Designing a minibinder for an NAD-dependent epimerase/dehydratase family protein

How can one small protein satisfy both an exposed strand edge, which needs backbone hydrogen bonds, and a largely nonpolar helix face bordered by acidic side chains? This site on an NAD-dependent epimerase/dehydratase family protein from Actinomycetota poses that problem. Nothing here is measured in a lab: the structures and the verdict on each change come from computer prediction.

Target sequence: MLRYGAFYGPGATDDQLVLVRKGQFPLVGDGTGYASWVHLDDAASATVLAVEQMARGVFNIVDDEPAPESEWLPWLAACAGAKPPMRVPKWLARLLAGDVVVTMMTEGRGFSNAKAKRELGWEPRYPSWRQGFEEGLS

Starting binder: HITTRRLKIQFPGSKDIATLTVKQDKKGNIVELEIEKDKNDSPQIRKDKKALLAALQKLVKAKNAADDN

The two are predicted to dock like this:
């Protein structure tokens, strides 16, 4: 089984980039919830490797750098040429988006790709969202 | 002769497990790819499935062209 991280790249982040460019994608609370990202091309290459090797077990198809929103969102905004994100308190975000969404954004945990690299021989072209947001969005 | 293989996949924010169906020829070349669609998928999950399938088809096309050389 393959568990994918959040996809970025052409066709995957278009709606989020609209909000980010408008300054409307919030940094919720202190932004300590973790996300694991993966470029679409790297997700595809890992998937082909898993098929070809008839891989068994569970693989996290994520880049090398799980990161808190306080790190990845300001960088995404900068790469998109947008203003820094506005901070929104958790209580306001819960009022607007509900408890489940805010819990997902604020309590997420990072995942390790070590098994995918070791067992599939997977080598991501974009090992971190830092380079990936700068070079891989278009 | 075509071999059919199924791989379980999971997208972030979904508790559901989807199936990727892969058809391979006698040489092991991937000739068909399909990702299970679910009417209950969120708009984001539908976009993720479409984007992944497109990236897979692009990669497989490039890989098959290289193998012909």
């Amino acid at each position: 089984m393959l568990r994918y991280g959040a996809f970025y790249g052409p066709g995957a982040t278009d709606d989020q980039l609209v909000l980010v460019r408008k300054g409307q994608f919030p940094l919720v609370g202190d932004g300590t919830g973790y996300a694991s990202w993966v470029h679409l091309d790297d997700a595809a290459s890992a998937t082909v490797l898993a098929v070809e090797q008839m891989a068994r077990g569970v693989f996290n198809i994520v880049d090398d750098e799980p990161a808190p929103e306080s790190e990845w969102l300001p960088w995404l905004a900068a790469c998109a040429g947008a203003k820094p994100p506005m901070r929104v308190p958790k209580w306001l975000a819960r009022l607007l988006a509900g408890d489940v969404v805010v819990t997902m954004m604020t309590e997420g945990r990072g995942f390790s790709n070590a098994k995918a690299k070791r067992e599939l021989g997977w080598e991501p072209r974009y090992p971190s969202w830092r380079q990936g947001f700068e070079e891989g969005l278009s | 002769h075509i071999t059919t293989r199924r791989l379980k996949i999971q997208f972030p924010g979904s508790k559901d497990i989807a199936t990727l169906t892969v058809k391979q020829d006698k040489k092991g070349n991937i000739v068909e790819l399909e990702i299970e669609k679910d009417k209950n998928d969120s708009p984001q999950i539908r976009k993720d499935k479409k984007a992944l399938l497109a990236a897979l088809q692009k990669l497989v096309k490039a890989k098959n062209a290289a193998d012909d050389n």

The 69-residue binder pairs its first strand with target L2 and Y4, and lays its first helix along target L40, A44, T47 and V48. Below, target residues are always labelled as such; all others belong to the binder.

1. Q: How does Q10→R + Q24→F + Q44→A compare with the start?
A: It outperforms the start in silico, and all three replacements carry forward. On the second strand, Q24 only grazes target V51, whereas F24 rests against target V51 and E52, plausibly burying more nonpolar surface. R10 keeps the strand pairing despite the like charge of target R3, and A44 gives up a hydrogen bond to target Q16. No replacement can be credited alone.

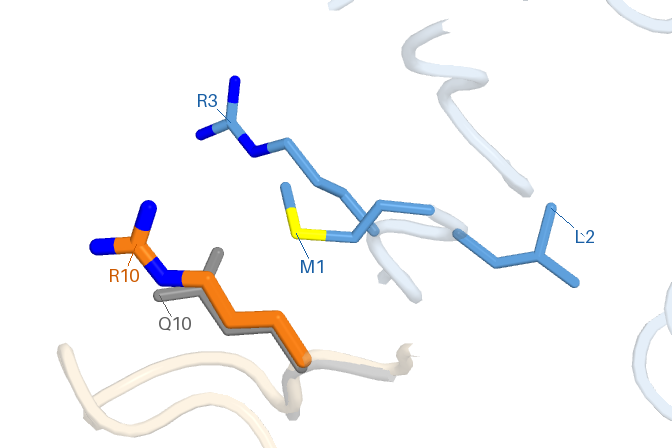
Q10→R near target M1, L2 and R3, with the old side chain gray, the new one orange and target residues blue. These views use one predicted model apiece and draw its polar contacts as dashes; the description keeps to bonds found in a majority of the models.

2. Q: What does L7→Y + F11→H + K58→R do?
A: The mutant underperforms the best design so far. Y7 trades leucine's contacts with target L2 and A50 for a hydrogen bond to the backbone of target V51, while R5 loses its own bonds there. In the loop, H11 keeps target F7 but loses target Y4, probably thinning an aromatic cluster. R58 preserves the salt bridge to target D41.

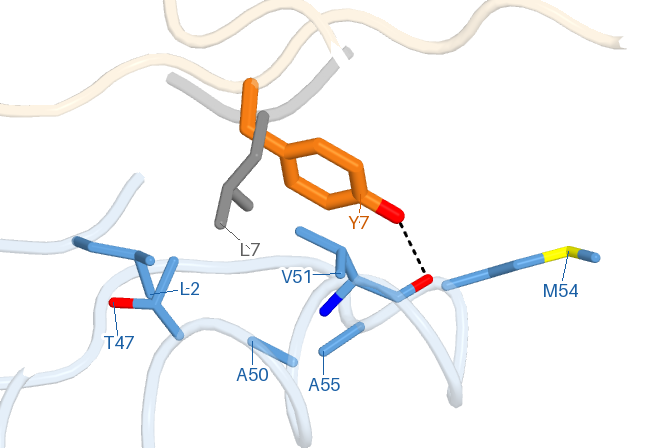
L7→Y beside target L2, A50 and V51.

3. Q: How does I9→E + L20→Y + F24→W fare?
A: It underperforms by a wide margin. Strand residues E9 and Y20 both gain hydrogen bonds to target Y4, but these may not repay the cost of stripping water from a carboxylate placed where isoleucine sat. W24 also loses contact with target E52, and R5 loses its bonds to the target backbone.

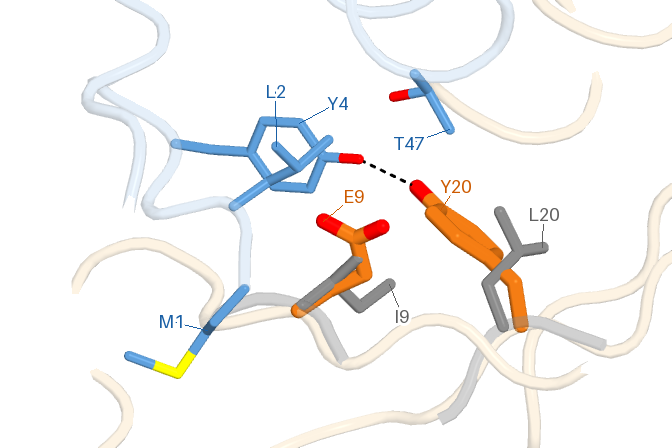
I9→E and L20→Y around target L2, Y4 and T47.

4. Q: What follows from R5→Y + R10→Q + D48→V?
A: In silico, this mutant underperforms. Y5 hydrogen-bonds to the backbone of target A55 instead of target V51 and E52. Q10 keeps the strand pairing, and V48 still meets target F7. The cost may lie in contacts lost by L7, F24 and I30 toward the end of the target helix.

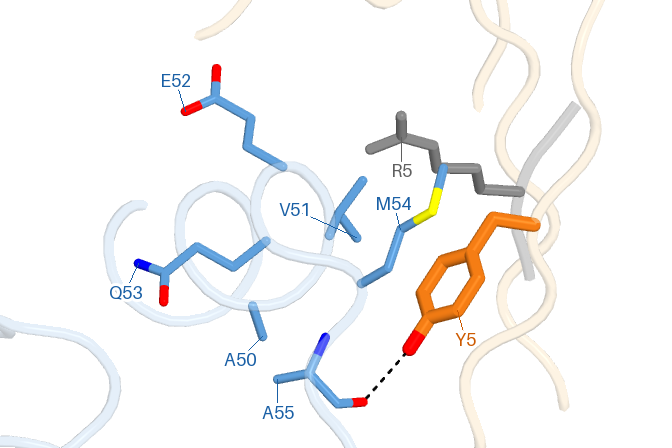
R5→Y near target V51, E52, M54 and A55.

5. Q: And R5→M + A51→S + A55→G?
A: It underperforms the best design so far. M5 still lies against target V51 and M54 but cannot make arginine's hydrogen bonds. In the binder helix, S51 stays on target L40 while G55 loses it. Glycine removes a methyl group and tends to destabilize helices, and either effect could contribute.

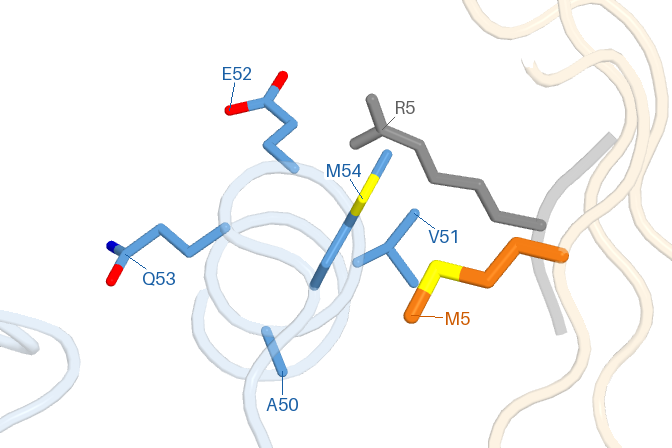
R5→M beside target V51, E52 and M54.

6. Q: Where does F11→E + A51→I + L56→H land?
A: It underperforms heavily. E11 loses target F7 and hardly reaches target Y4, while H56 puts a polar ring against target A44 and T47 in place of leucine. These losses of nonpolar character probably outweigh I51's added contact with target A12.

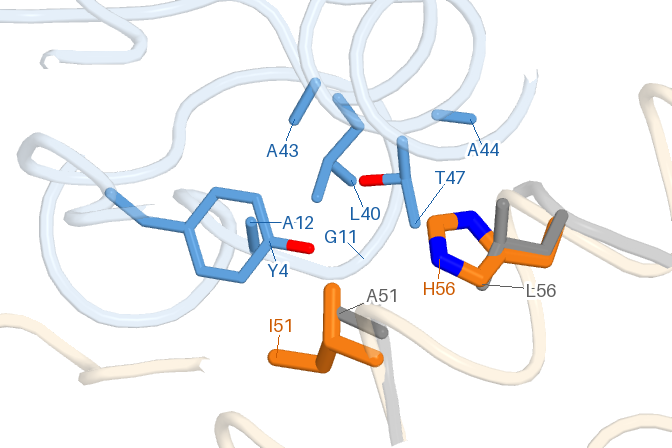
L56→H and A51→I among target A12, L40, A44 and T47.

7. Q: What is the effect of R5→K + R10→Q + P12→N?
A: The mutant performs about level with the best design so far and is not kept. K5 retains only target M54, Q10 hydrogen-bonds to target R3, and N12 touches target G5 and A6. Either R5's hydrogen bonds matter little or the new contacts offset their loss.

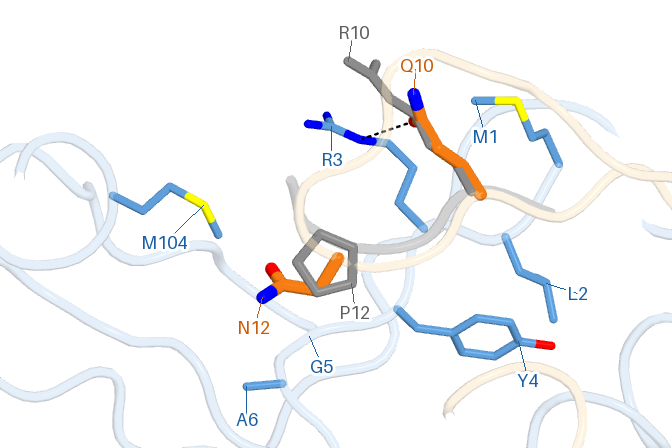
R10→Q and P12→N along target R3, Y4, G5 and A6.

8. Q: How does P12→A + F24→N + D48→F compare?
A: It underperforms in silico. Where D48 meets only target F7, the bulky F48 also reaches target Y4, A43 and A44, and the binder shifts position. A12 adds a backbone hydrogen bond to target Y4, but N24 makes no lasting contact and L7 leaves target L2 and A50. Local gains seem to cost fit elsewhere.

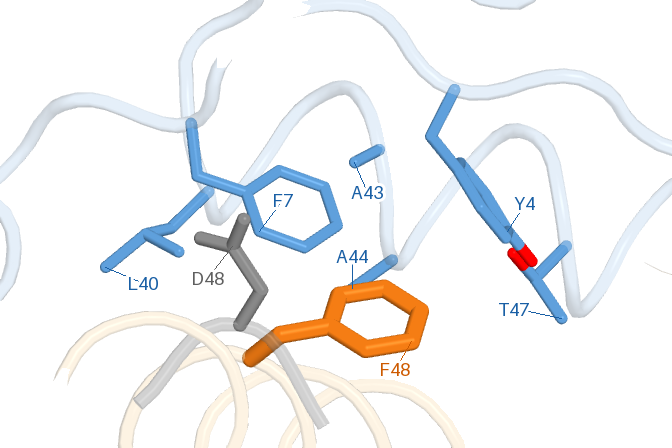
D48→F near target Y4, F7, A43 and A44, with the old binder laid onto the new pose.

9. Q: What happens with F11→W + A55→S + L56→D?
A: This combination underperforms. W11 keeps both aromatic partners, and S55 hydrogen-bonds to target D41 as K58 loses its salt bridge there. D56 is a likely liability, because it sets a charge against target A44 and T47, which cannot neutralize it.

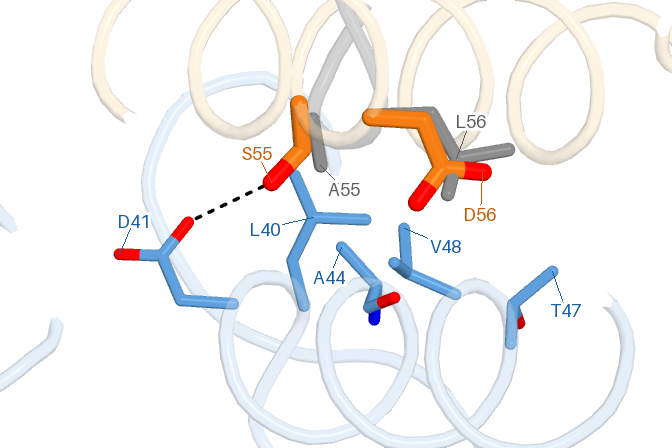
L56→D and A55→S facing target L40, D41, A44 and T47.

10. Q: What about L7→R + I9→T + R10→S?
A: The result is roughly a tie, so nothing carries forward. R7 leaves target L2 and A50 for target V51 and the backbone of target A55. T9, branched like isoleucine, stays on target Y4. S10 preserves the strand pairing, which suggests that this position works mainly through its backbone.

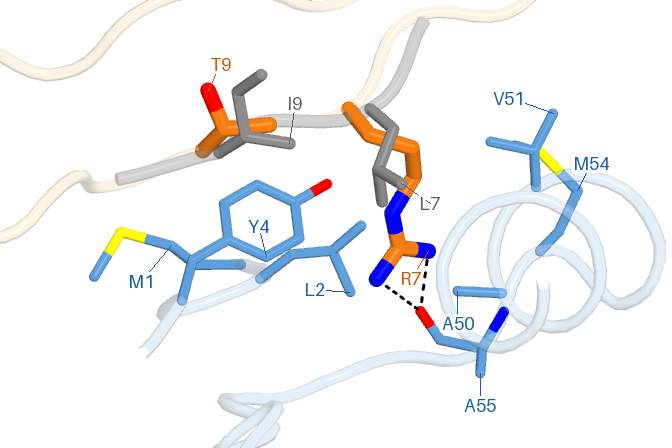
L7→R and I9→T near target L2, Y4, V51 and A55.

11. Q: How does N29→Q + A51→L + L52→H fare?
A: It outperforms in silico and becomes the best design so far. L51 extends beyond alanine's partner, target L40, to target G11 and A12. H52 keeps leucine's contacts with target Y4, F7 and A43 and adds a hydrogen bond to that tyrosine, while K47 gains one to the backbone of target G11. Loop residue Q29 makes no lasting contact, so the helix replacements are the likelier cause, though their shares are unknown.

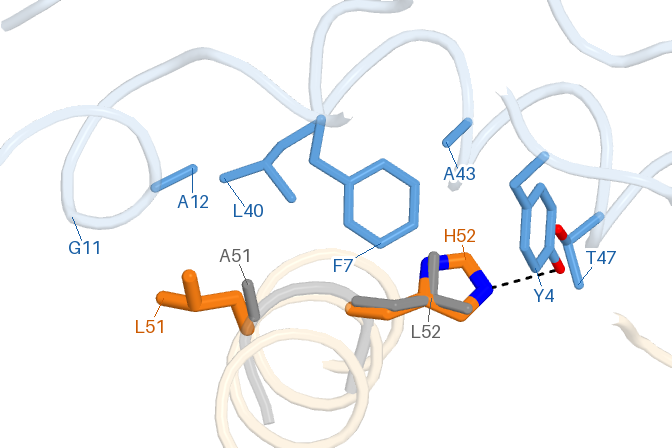
L52→H and A51→L among target Y4, F7, G11, A12 and L40.

12. Q: What does I9→L + K15→D + I17→P do?
A: It about matches the best design so far and is set aside. L9 remains nonpolar against target Y4 and adds target L2. In the loop, P17 keeps the contact with target M1, and position 15 stays off the interface, so the chemistry there hardly changes.

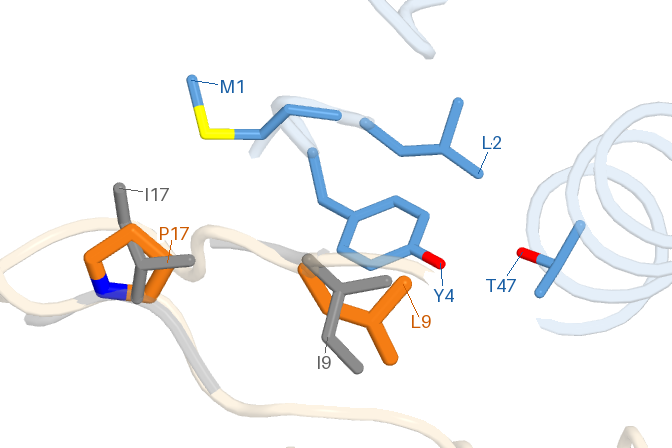
I9→L and I17→P beside target M1, L2 and Y4.

13. Q: Where does R5→A + L20→R + F24→M land?
A: It underperforms by a large margin. A5 loses all of arginine's contacts, and M24 only brushes target V51, so the end of the target helix is probably left less covered. R20 brings a charge near target T47 without gaining a partner.

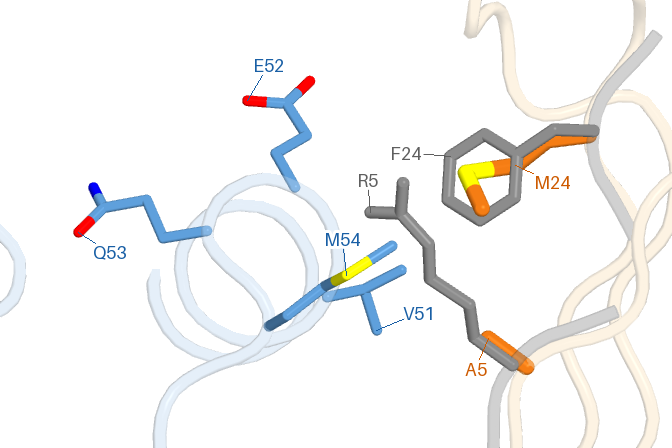
R5→A and F24→M near target V51, E52 and M54.

14. Q: What follows from I9→H + K47→R + L56→F?
A: The mutant greatly underperforms. R47 keeps the salt bridge to target D15 but loses lysine's contacts with target G11 and A12. F56 meets target V48 in place of target A44, perhaps because the ring does not fit leucine's space. H9 brings a larger polar group against target L2 and Y4.

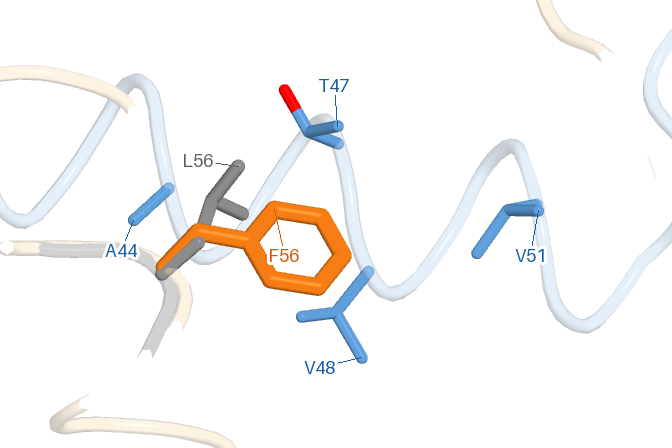
L56→F facing target A44, T47 and V48.

15. Q: And R5→M + P12→N + V22→I?
A: Performance is essentially unchanged, and the mutant is not kept. M5 and I22 both stay against target V51, while N12 keeps target G5 and A6 but not target Y4. Arginine's hydrogen bonds at position 5 again look dispensable.

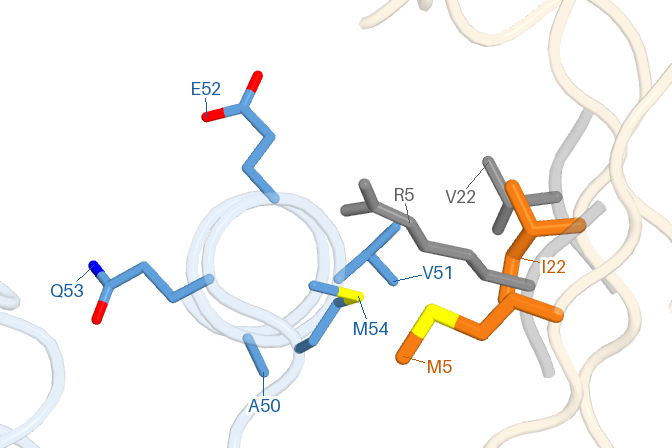
R5→M and V22→I around target V51 and M54.

16. Q: What happens with R5→I + L20→M + K47→P?
A: It underperforms severely in silico. The binder cannot be placed reliably on the target, so no new contacts explain the result. One possibility is that proline distorts the binder helix while removing lysine's salt bridge to target D15.

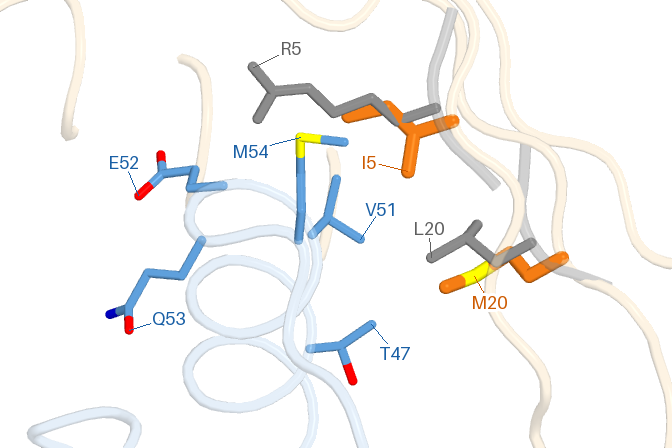
R5→I and L20→M with target T47, V51 and M54.

17. Q: How does R5→F + P12→R + L59→V compare?
A: It runs about even with the best design so far, which stands. F5 covers target V51 and M54 without hydrogen bonds, and R12 keeps target G5 and A6. The shorter V59 loses target S45 but retains target A44 and V48, apparently enough nonpolar contact.

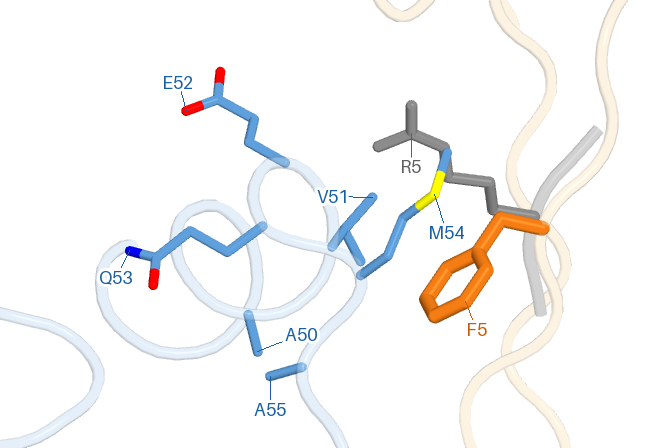
R5→F beside target V51, E52 and M54.

The best design overall is mutant 11, which carries Q10→R + Q24→F + N29→Q + Q44→A + A51→L + L52→H. It far outperforms the start in silico, and its interface is predicted with confidence.

Final binder: HITTRRLKIRFPGSKDIATLTVKFDKKGQIVELEIEKDKNDSPAIRKDKKLHLAALQKLVKAKNAADDN

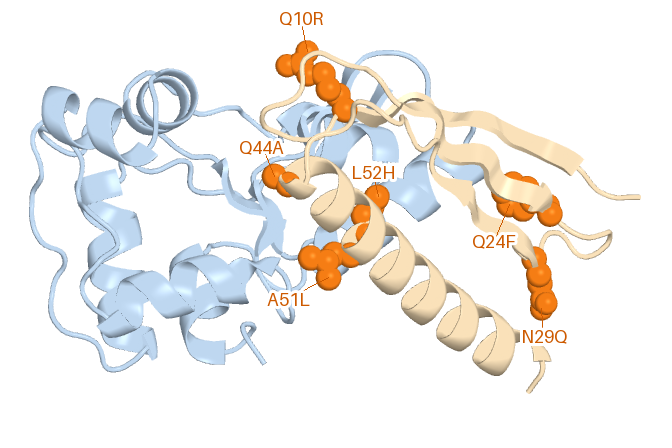
The final complex, with the target pale blue, the binder pale orange and side chains that differ from the start as orange spheres.

What does this target want? Because replacements always come in groups, each preference is an inference. The predictions favor a strand whose positions 8 and 10 pair through the backbone with target L2 and Y4, with a compact, uncharged side chain at 9 and F11 against target Y4 and F7. Around target V51 they favor F24 and a sizeable side chain at 5, which need not be charged.

On the binder helix, they favor K47 beside target D15, L51 reaching target A12 and L40, and H52 both touching and hydrogen-bonding to target Y4. A55, L56 and an aliphatic residue at 59 complete the nonpolar face. Side chains at 10 and 12 can vary. The predictions argue against charged or ring-bearing side chains at 56, glutamate at 9 or 11, glycine or proline within the helix, and replacing L20 or D48, even when doing so adds contacts.